Single substitutions in a minibinder against a family 9 glycosyltransferase

Target sequence: MFEGTRHSLGTTLARWHFRKSRDEVISFTTAVSSAQKVLLVMPLHVDDLLPTLQVVQMLKAQFREENLSIVIGDHGLEIVRLLPRSHFLHLLNPQVSRFYLPRADFIKTLAQKRYDLAIDLNLDLVLPSGYICKASGARVRIGFVHRKADIFYNFQIKPDSTLGRKLIYDRLAQCLQKF

Starting binder, 72 residues: MKLKFGNKIFIVSIRDPKTGKIVAQQELKSELDFEEAIDLVIEALEKAFEKAKKSNLIIILELKDLKEEEEE

A model of the two together, with the target as the first chain:
Amino acid sequence: MFEGTRHSLGTTLARWHFRKSRDEVISFTTAVSSAQKVLLVMPLHVDDLLPTLQVVQMLKAQFREENLSIVIGDHGLEIVRLLPRSHFLHLLNPQVSRFYLPRADFIKTLAQKRYDLAIDLNLDLVLPSGYICKASGARVRIGFVHRKADIFYNFQIKPDSTLGRKLIYDRLAQCLQKF
Amino acid sequence: MKLKFGNKIFIVSIRDPKTGKIVAQQELKSELDFEEAIDLVIEALEKAFEKAKKSNLIIILELKDLKEEEEE
């Protein structure tokens, strides 16, 4: 019961932190092709890491290493070995508060760059991941549809829920190549 | 050689998060392959956004495949 309460408080705190944030009128049809600095948030769930490889490789082919920052959690070590010449930002468990929000030391690291596109690959809402996307300052923030997604993402994908995870991500890669 | 969509449904929605209401929506149904269908989605999104042209809106892209053939 305490975990559900802390998560609800974390969600409420995130909504309050961003209560005055307003998105500009922007064109979403060139969200990827016009982006210069991209933040990519890997799934924190270990089972989702390998299914994302094709979309990650597509983004690495499109953006130079210094322009693509990849956030990984504690379980991301094997994906690091598969993605050479990548700029990783590590979000470790001690850097996430009891309310499931990133601590200030991680946010300060994030603020050293100005991102114009953020992509969250977590299929379910992951509070620290959504917070990171919003806090990045990116004007376009892509994530999956979820009840609380409006706090964090202004471009939301609702996948075909009958598909396996890899095919969902492969479809996403095909979409992003066109934007 | 590639996955084949049968009757694909793509829904492009623009929602105002303050009211929760859909302010623009376009549904596309297509027998085209996935890449060609995405081109139609992009055109539809441009039209929907031009009509809705306001700050602080949410774009929702729903991708639904009614039929799929397995690639070997």

The target was a glycosyltransferase family 9 protein from the Bacteroidota/Chlorobiota group, possibly a single domain of it. The site comprised a loop region spanning S21 to T29, a strand from F155 to K158 with its flanking residues, and a helix bearing L167, R171, Q174, C175 and K178, followed by F179. The binder's third strand paired with the target strand through backbone hydrogen bonds, while its first helix lay against the target helix and loop region.

All structures and binding outcomes reported here were computed, and none was measured. Each step made one substitution in the incumbent, the best design so far, and was compared with it.

Step 1. Substitution of L to K at position 45, in the binder's first helix, decreased predicted affinity. The leucine had packed against target T29 and F179, whereas the lysine lay against F28, and binder N56 lost its backbone pairing with target D23. A charged side chain was probably a poor match for this largely nonpolar patch. The starting design remained the incumbent.

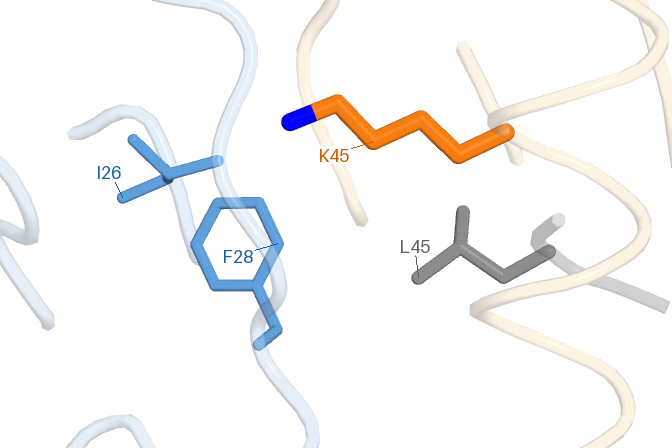
L to K at position 45 near target I26 and F28, with the old binder laid onto the new pose; in close-ups the old side chain is gray, the new one orange and target residues blue. Each close-up shows one of several predicted models, with close polar atoms joined by dashes; a bond that most other predictions lack is treated as absent in the text.

Step 2. With F to Q at position 49, further along the same helix, predicted affinity rose. The phenylalanine had rested on target V25, I26 and F28. The glutamine kept the F28 contact and hydrogen-bonded to the backbone of I26 and F28. Loops often leave backbone polar groups available, and an amide that satisfied them apparently served better than an aromatic ring. This variant became the incumbent.

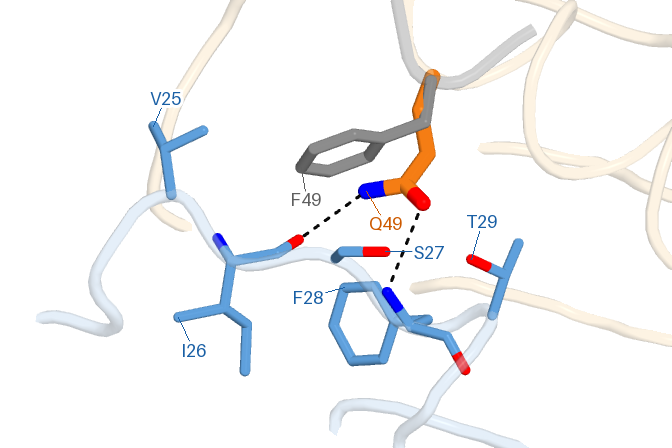
F to Q at position 49, with target residues V25 to T29.

Step 3. Changing D to E at position 65, in the third strand, was predicted to improve binding. Both residues made a backbone hydrogen bond to target D160. In the incumbent, however, the aspartate sat near the like charge of D160, without the salt bridge to target R171 seen in the starting model. The glutamate formed that bridge, plausibly helped by its extra methylene, and was carried forward.

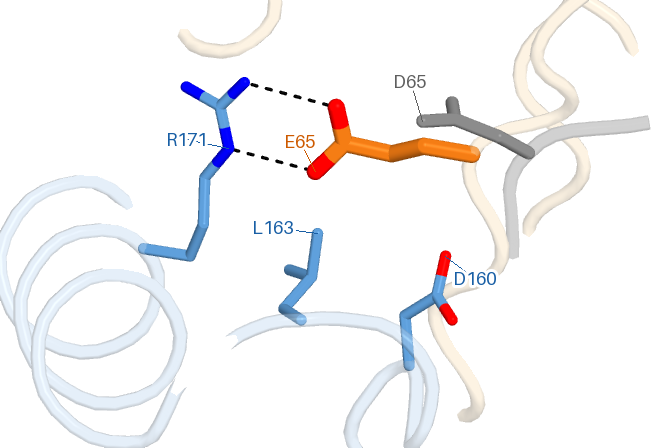
D to E at position 65, with target D160, L163 and R171.

Step 4. Predicted affinity fell sharply with I to N at position 38, in the first helix. The isoleucine had packed against target C175 and K178. The asparagine still touched C175 and hydrogen-bonded to the backbone of Q174, but lost K178, and packing by binder E35 and D39 also lapsed. The new hydrogen bond seemingly could not replace a bulky nonpolar side chain, and I38 was retained.

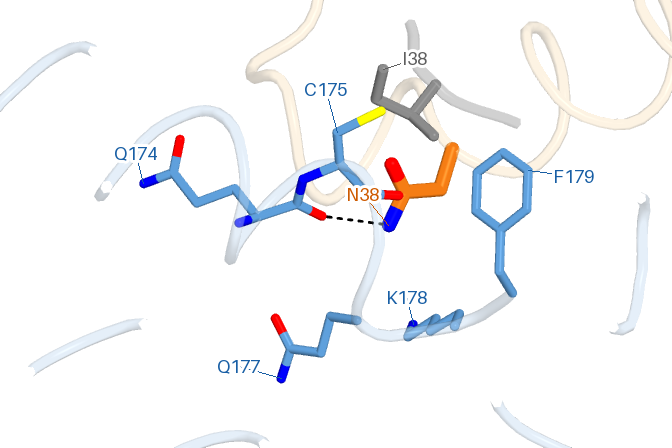
I to N at position 38, with target Q174, C175, Q177, K178 and F179.

Step 5. The variant with K to Q at position 64, in the third strand, was superior by the score. Lysine and glutamine alike only grazed target D160. Elsewhere, binder F5 gained contact with target L163 and binder F34 with target C175, while binder L61 lost target I157. The local contacts did not explain the gain. Q64 joined Q49 and E65 in the incumbent.

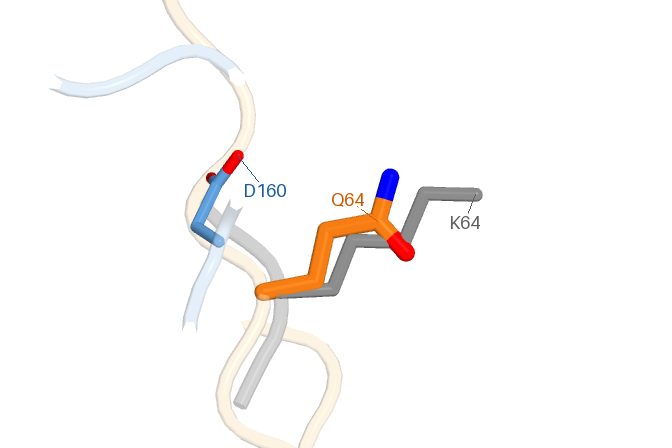
K to Q at position 64, beside target D160.

Step 6. Substitution of F to Y at position 5, in the first strand, left predicted affinity essentially unchanged. The phenylalanine had packed against target L163 and L167, while the more polar tyrosine made no persistent contact with the target. That packing therefore appeared to contribute little. The incumbent kept F5.

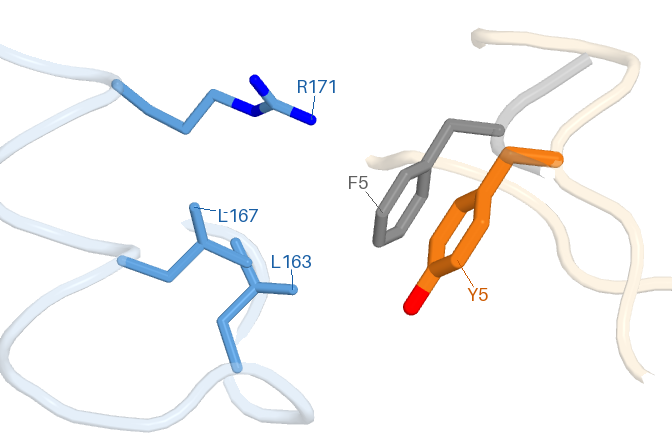
F to Y at position 5, with target L163, L167 and R171.

Step 7. Predicted affinity was also about level after S to T at position 55, in the loop before the third strand. The serine had touched target E24. The threonine kept that contact and added packing and a backbone hydrogen bond with V25, although binder L45 lost target F28. Gains and losses may have offset each other, and the substitution was not adopted.

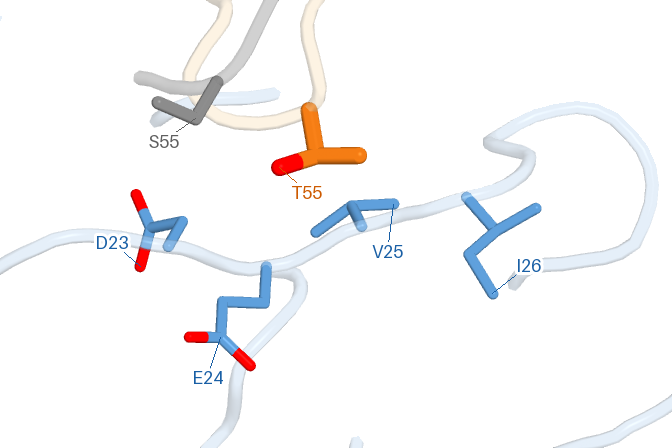
S to T at position 55, with target residues D23 to I26.

Step 8. Changing E to F at position 62, in the third strand, was predicted to impair binding severely. The glutamate had lain against target K158. The variant could not be placed reliably on the target, so its contacts could not be interpreted. An acid is a natural neighbor for lysine, and the loss of charge, the bulk of the ring or both may have been responsible. E62 stayed.

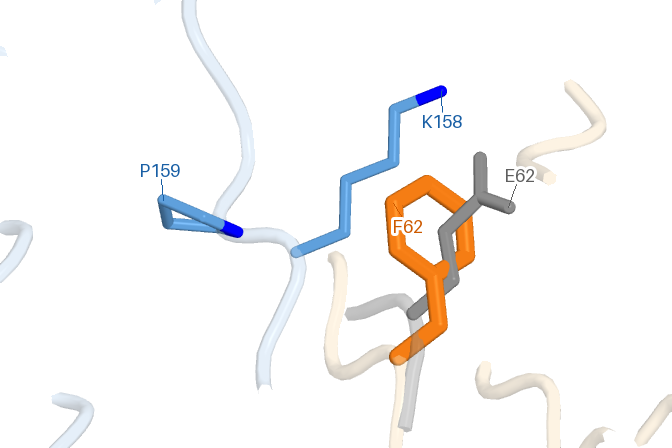
E to F at position 62, with the variant laid onto the earlier design's pose beside target K158 and P159.

Step 9. With N to Y at position 56, in the loop before the third strand, predicted affinity was much lower. The asparagine had packed against target R22 and engaged the backbone of D23 through both its own backbone and its side chain. The tyrosine only brushed D23. A large ring probably could not reproduce the close hydrogen bonding of the compact amide, and the variant was discarded.

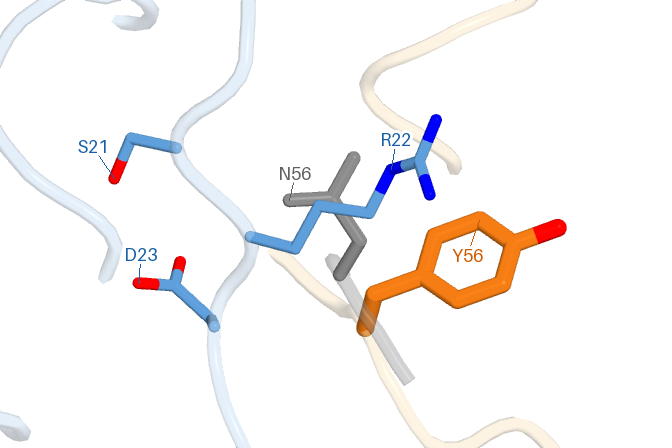
N to Y at position 56, with target S21, R22 and D23.

Step 10. The variant with L to E at position 63, in the third strand, was markedly inferior by the score. Backbone bonds to target K158 and D160 persisted, and the glutamate added packing on D160 and R171 and a salt bridge with R171. However, binder E65 now lay close to the like charge of D160, binder K8 approached R171, and binder L61 lost target F179. Crowding another acid into this region may have cost more than the bridge returned. L63 was kept.

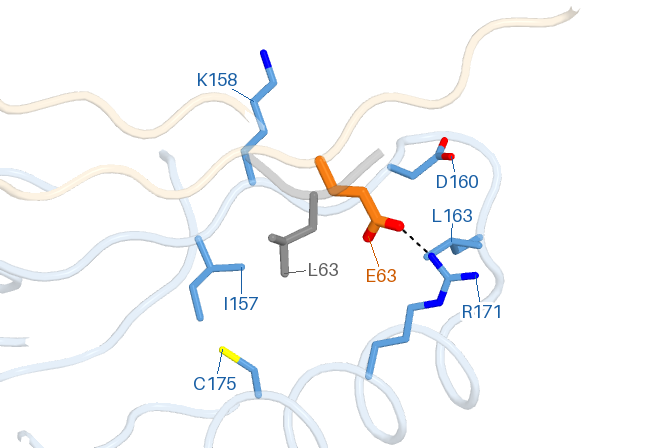
L to E at position 63, with target I157, K158, D160, L163, R171 and C175.

Step 11. Predicted affinity decreased after V to L at position 41, in the first helix. Neither residue held a steady contact with the target. Binder F34 lost target C175 and binder I59 lost target F155, although binder E62 gained a salt bridge with target K158. The effect was presumably indirect, perhaps a shift in the binder's own packing to accommodate the larger residue. The incumbent was unchanged.

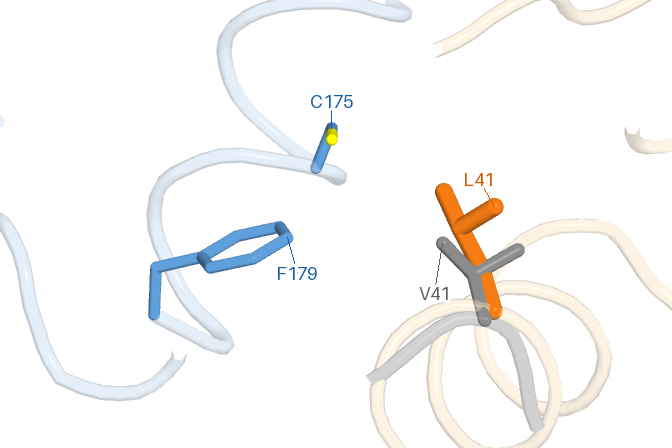
V to L at position 41, with target C175 and F179.

Step 12. Substitution of K to W at position 18, in a binder loop, was predicted to impair binding. The lysine had sat near the like charge of target R22, and the tryptophan packed against that arginine instead. This seemingly favorable exchange did not explain the decline, though binder F5 and I59 lost contact with target L163 and F155, respectively. K18 was retained.

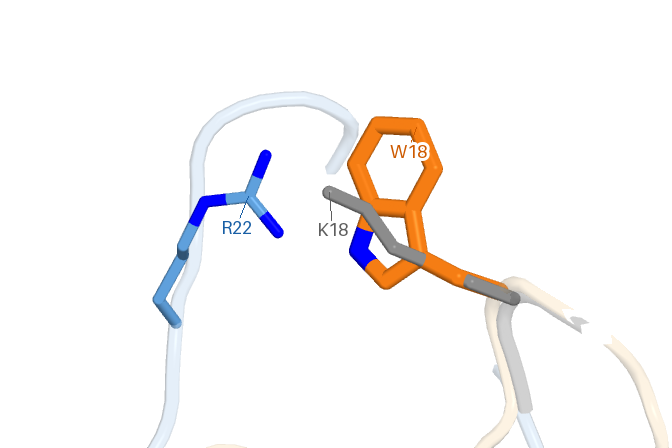
K to W at position 18, beside target R22.

Step 13. Changing E to D at position 62 made no appreciable difference to predicted affinity. The aspartate lay against target K158 as the glutamate had. Binder Q64 gained a hydrogen bond to the backbone of target P159, while binder L63 lost its backbone bond with target D160. Together with step 8, this suggested that an acid of either length suited the position better than an aromatic ring. The incumbent kept E62.

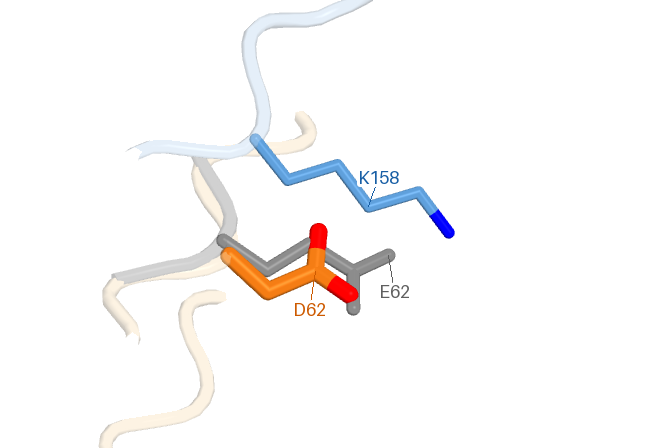
E to D at position 62, beside target K158.

Step 14. With L to F at position 63, predicted affinity stayed about the same. The phenylalanine preserved the backbone bonds to target K158 and D160 and added packing against P159 and R171. The contrast with step 10 implied that the position had room for a larger nonpolar residue and that charge was the likelier problem with glutamate. The substitution was not carried forward.

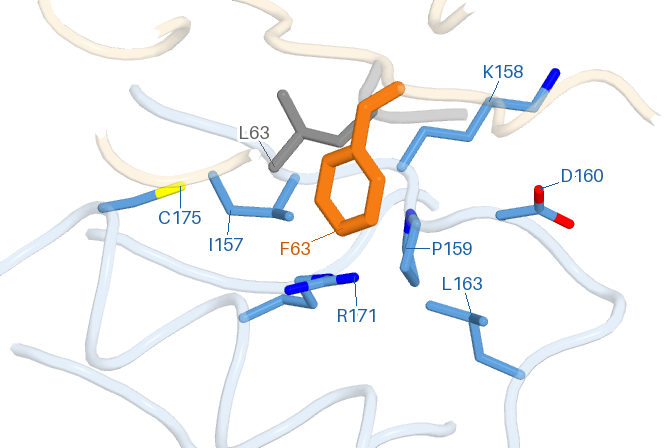
L to F at position 63, with target residues I157 to D160, L163, R171 and C175.

Step 15. Predicted affinity fell steeply with L to S at position 61, in the third strand. The leucine had packed against target F155 and F179 while its backbone paired with Q156 and K158. No dependable binding arrangement emerged for the variant. Serine could in principle make the same backbone bonds, so the loss of nonpolar bulk was a likely cause. L61 stayed.

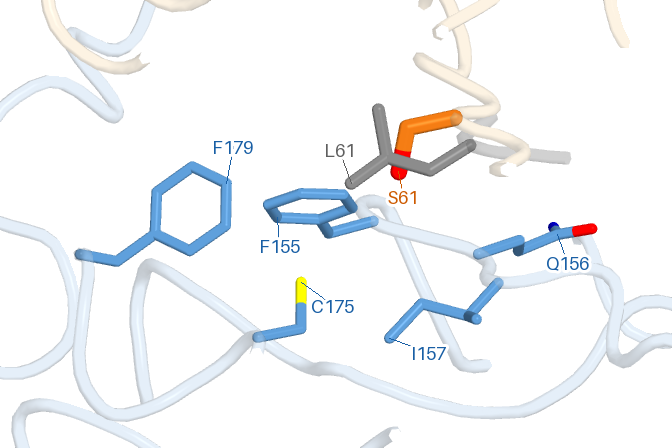
L to S at position 61, with target F155, Q156, I157, C175 and F179.

Step 16. The variant with I to P at position 38 had far lower predicted affinity. The proline retained the isoleucine's contacts with target C175 and K178 and added Q174, but binder F34 lost C175 and binder E35 lost Q174. Proline lacks a backbone amide hydrogen and may have distorted the helix. Like asparagine in step 4, it also offered less nonpolar bulk than isoleucine. It was not adopted.

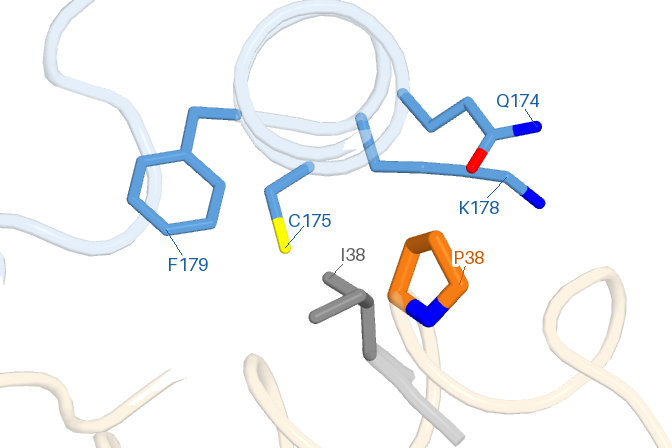
I to P at position 38, with target Q174, C175, K178 and F179.

Step 17. Substitution of I to L at position 59, in the third strand, left predicted affinity nearly where it was. Both residues packed against target F28 and F155 and paired with the backbone of N154 and Q156. The aromatic patch appeared to accept either isomer, and the incumbent kept I59.

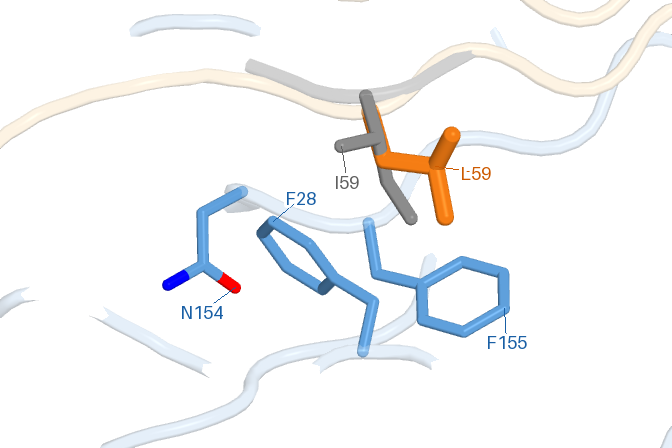
I to L at position 59, with target F28, N154 and F155.

The best design overall was the incumbent from step 5, carrying F to Q at position 49, K to Q at position 64 and D to E at position 65. Its predicted affinity was far higher than that of the starting binder, and its interface was modelled with confidence.

Final sequence: MKLKFGNKIFIVSIRDPKTGKIVAQQELKSELDFEEAIDLVIEALEKAQEKAKKSNLIIILELQELKEEEEE

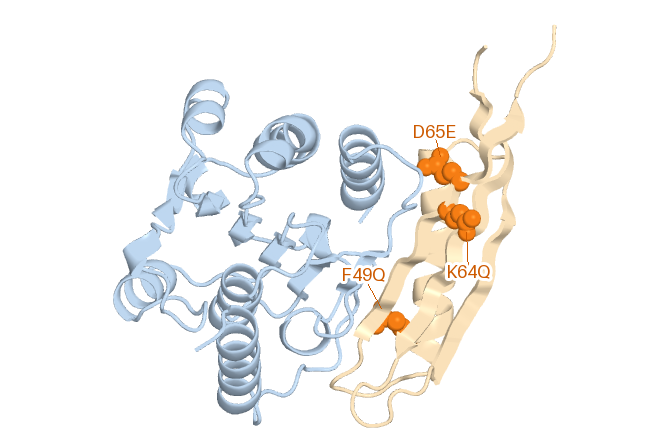
The whole final complex, with the target pale blue, the binder pale orange and the side chains that differ from the start as orange spheres.

The predictions favored a binder strand paired with the target backbone from N154 to D160, with substantial nonpolar side chains on that strand and the adjacent helix. These were isoleucine at binder position 38 against target C175 and K178, leucine at 45 against F28 and T29, isoleucine or leucine at 59 against F28 and F155, and leucine at 61 against F155 and F179. Position 63 accepted leucine or phenylalanine. Binder F34 and I42 also packed at the interface, and R15 and D39 formed salt bridges with target D150 and K178, but none of these was varied.

Around that core, the predictions favored amides at binder positions 49 and 56 to hydrogen-bond with the target loop's backbone, an acid at 62 beside target K158, and glutamate at 65 to reach target R171. Glutamine was preferred to lysine at 64 for no evident reason. They disfavored lysine at 45, asparagine or proline at 38, serine at 61, glutamate at 63, the aromatic residues tried at 18, 56 and 62, and enlarging valine to leucine at 41. An added hydrogen bond or salt bridge did not pay off at 38 or 63, where it came at the expense of a nonpolar side chain.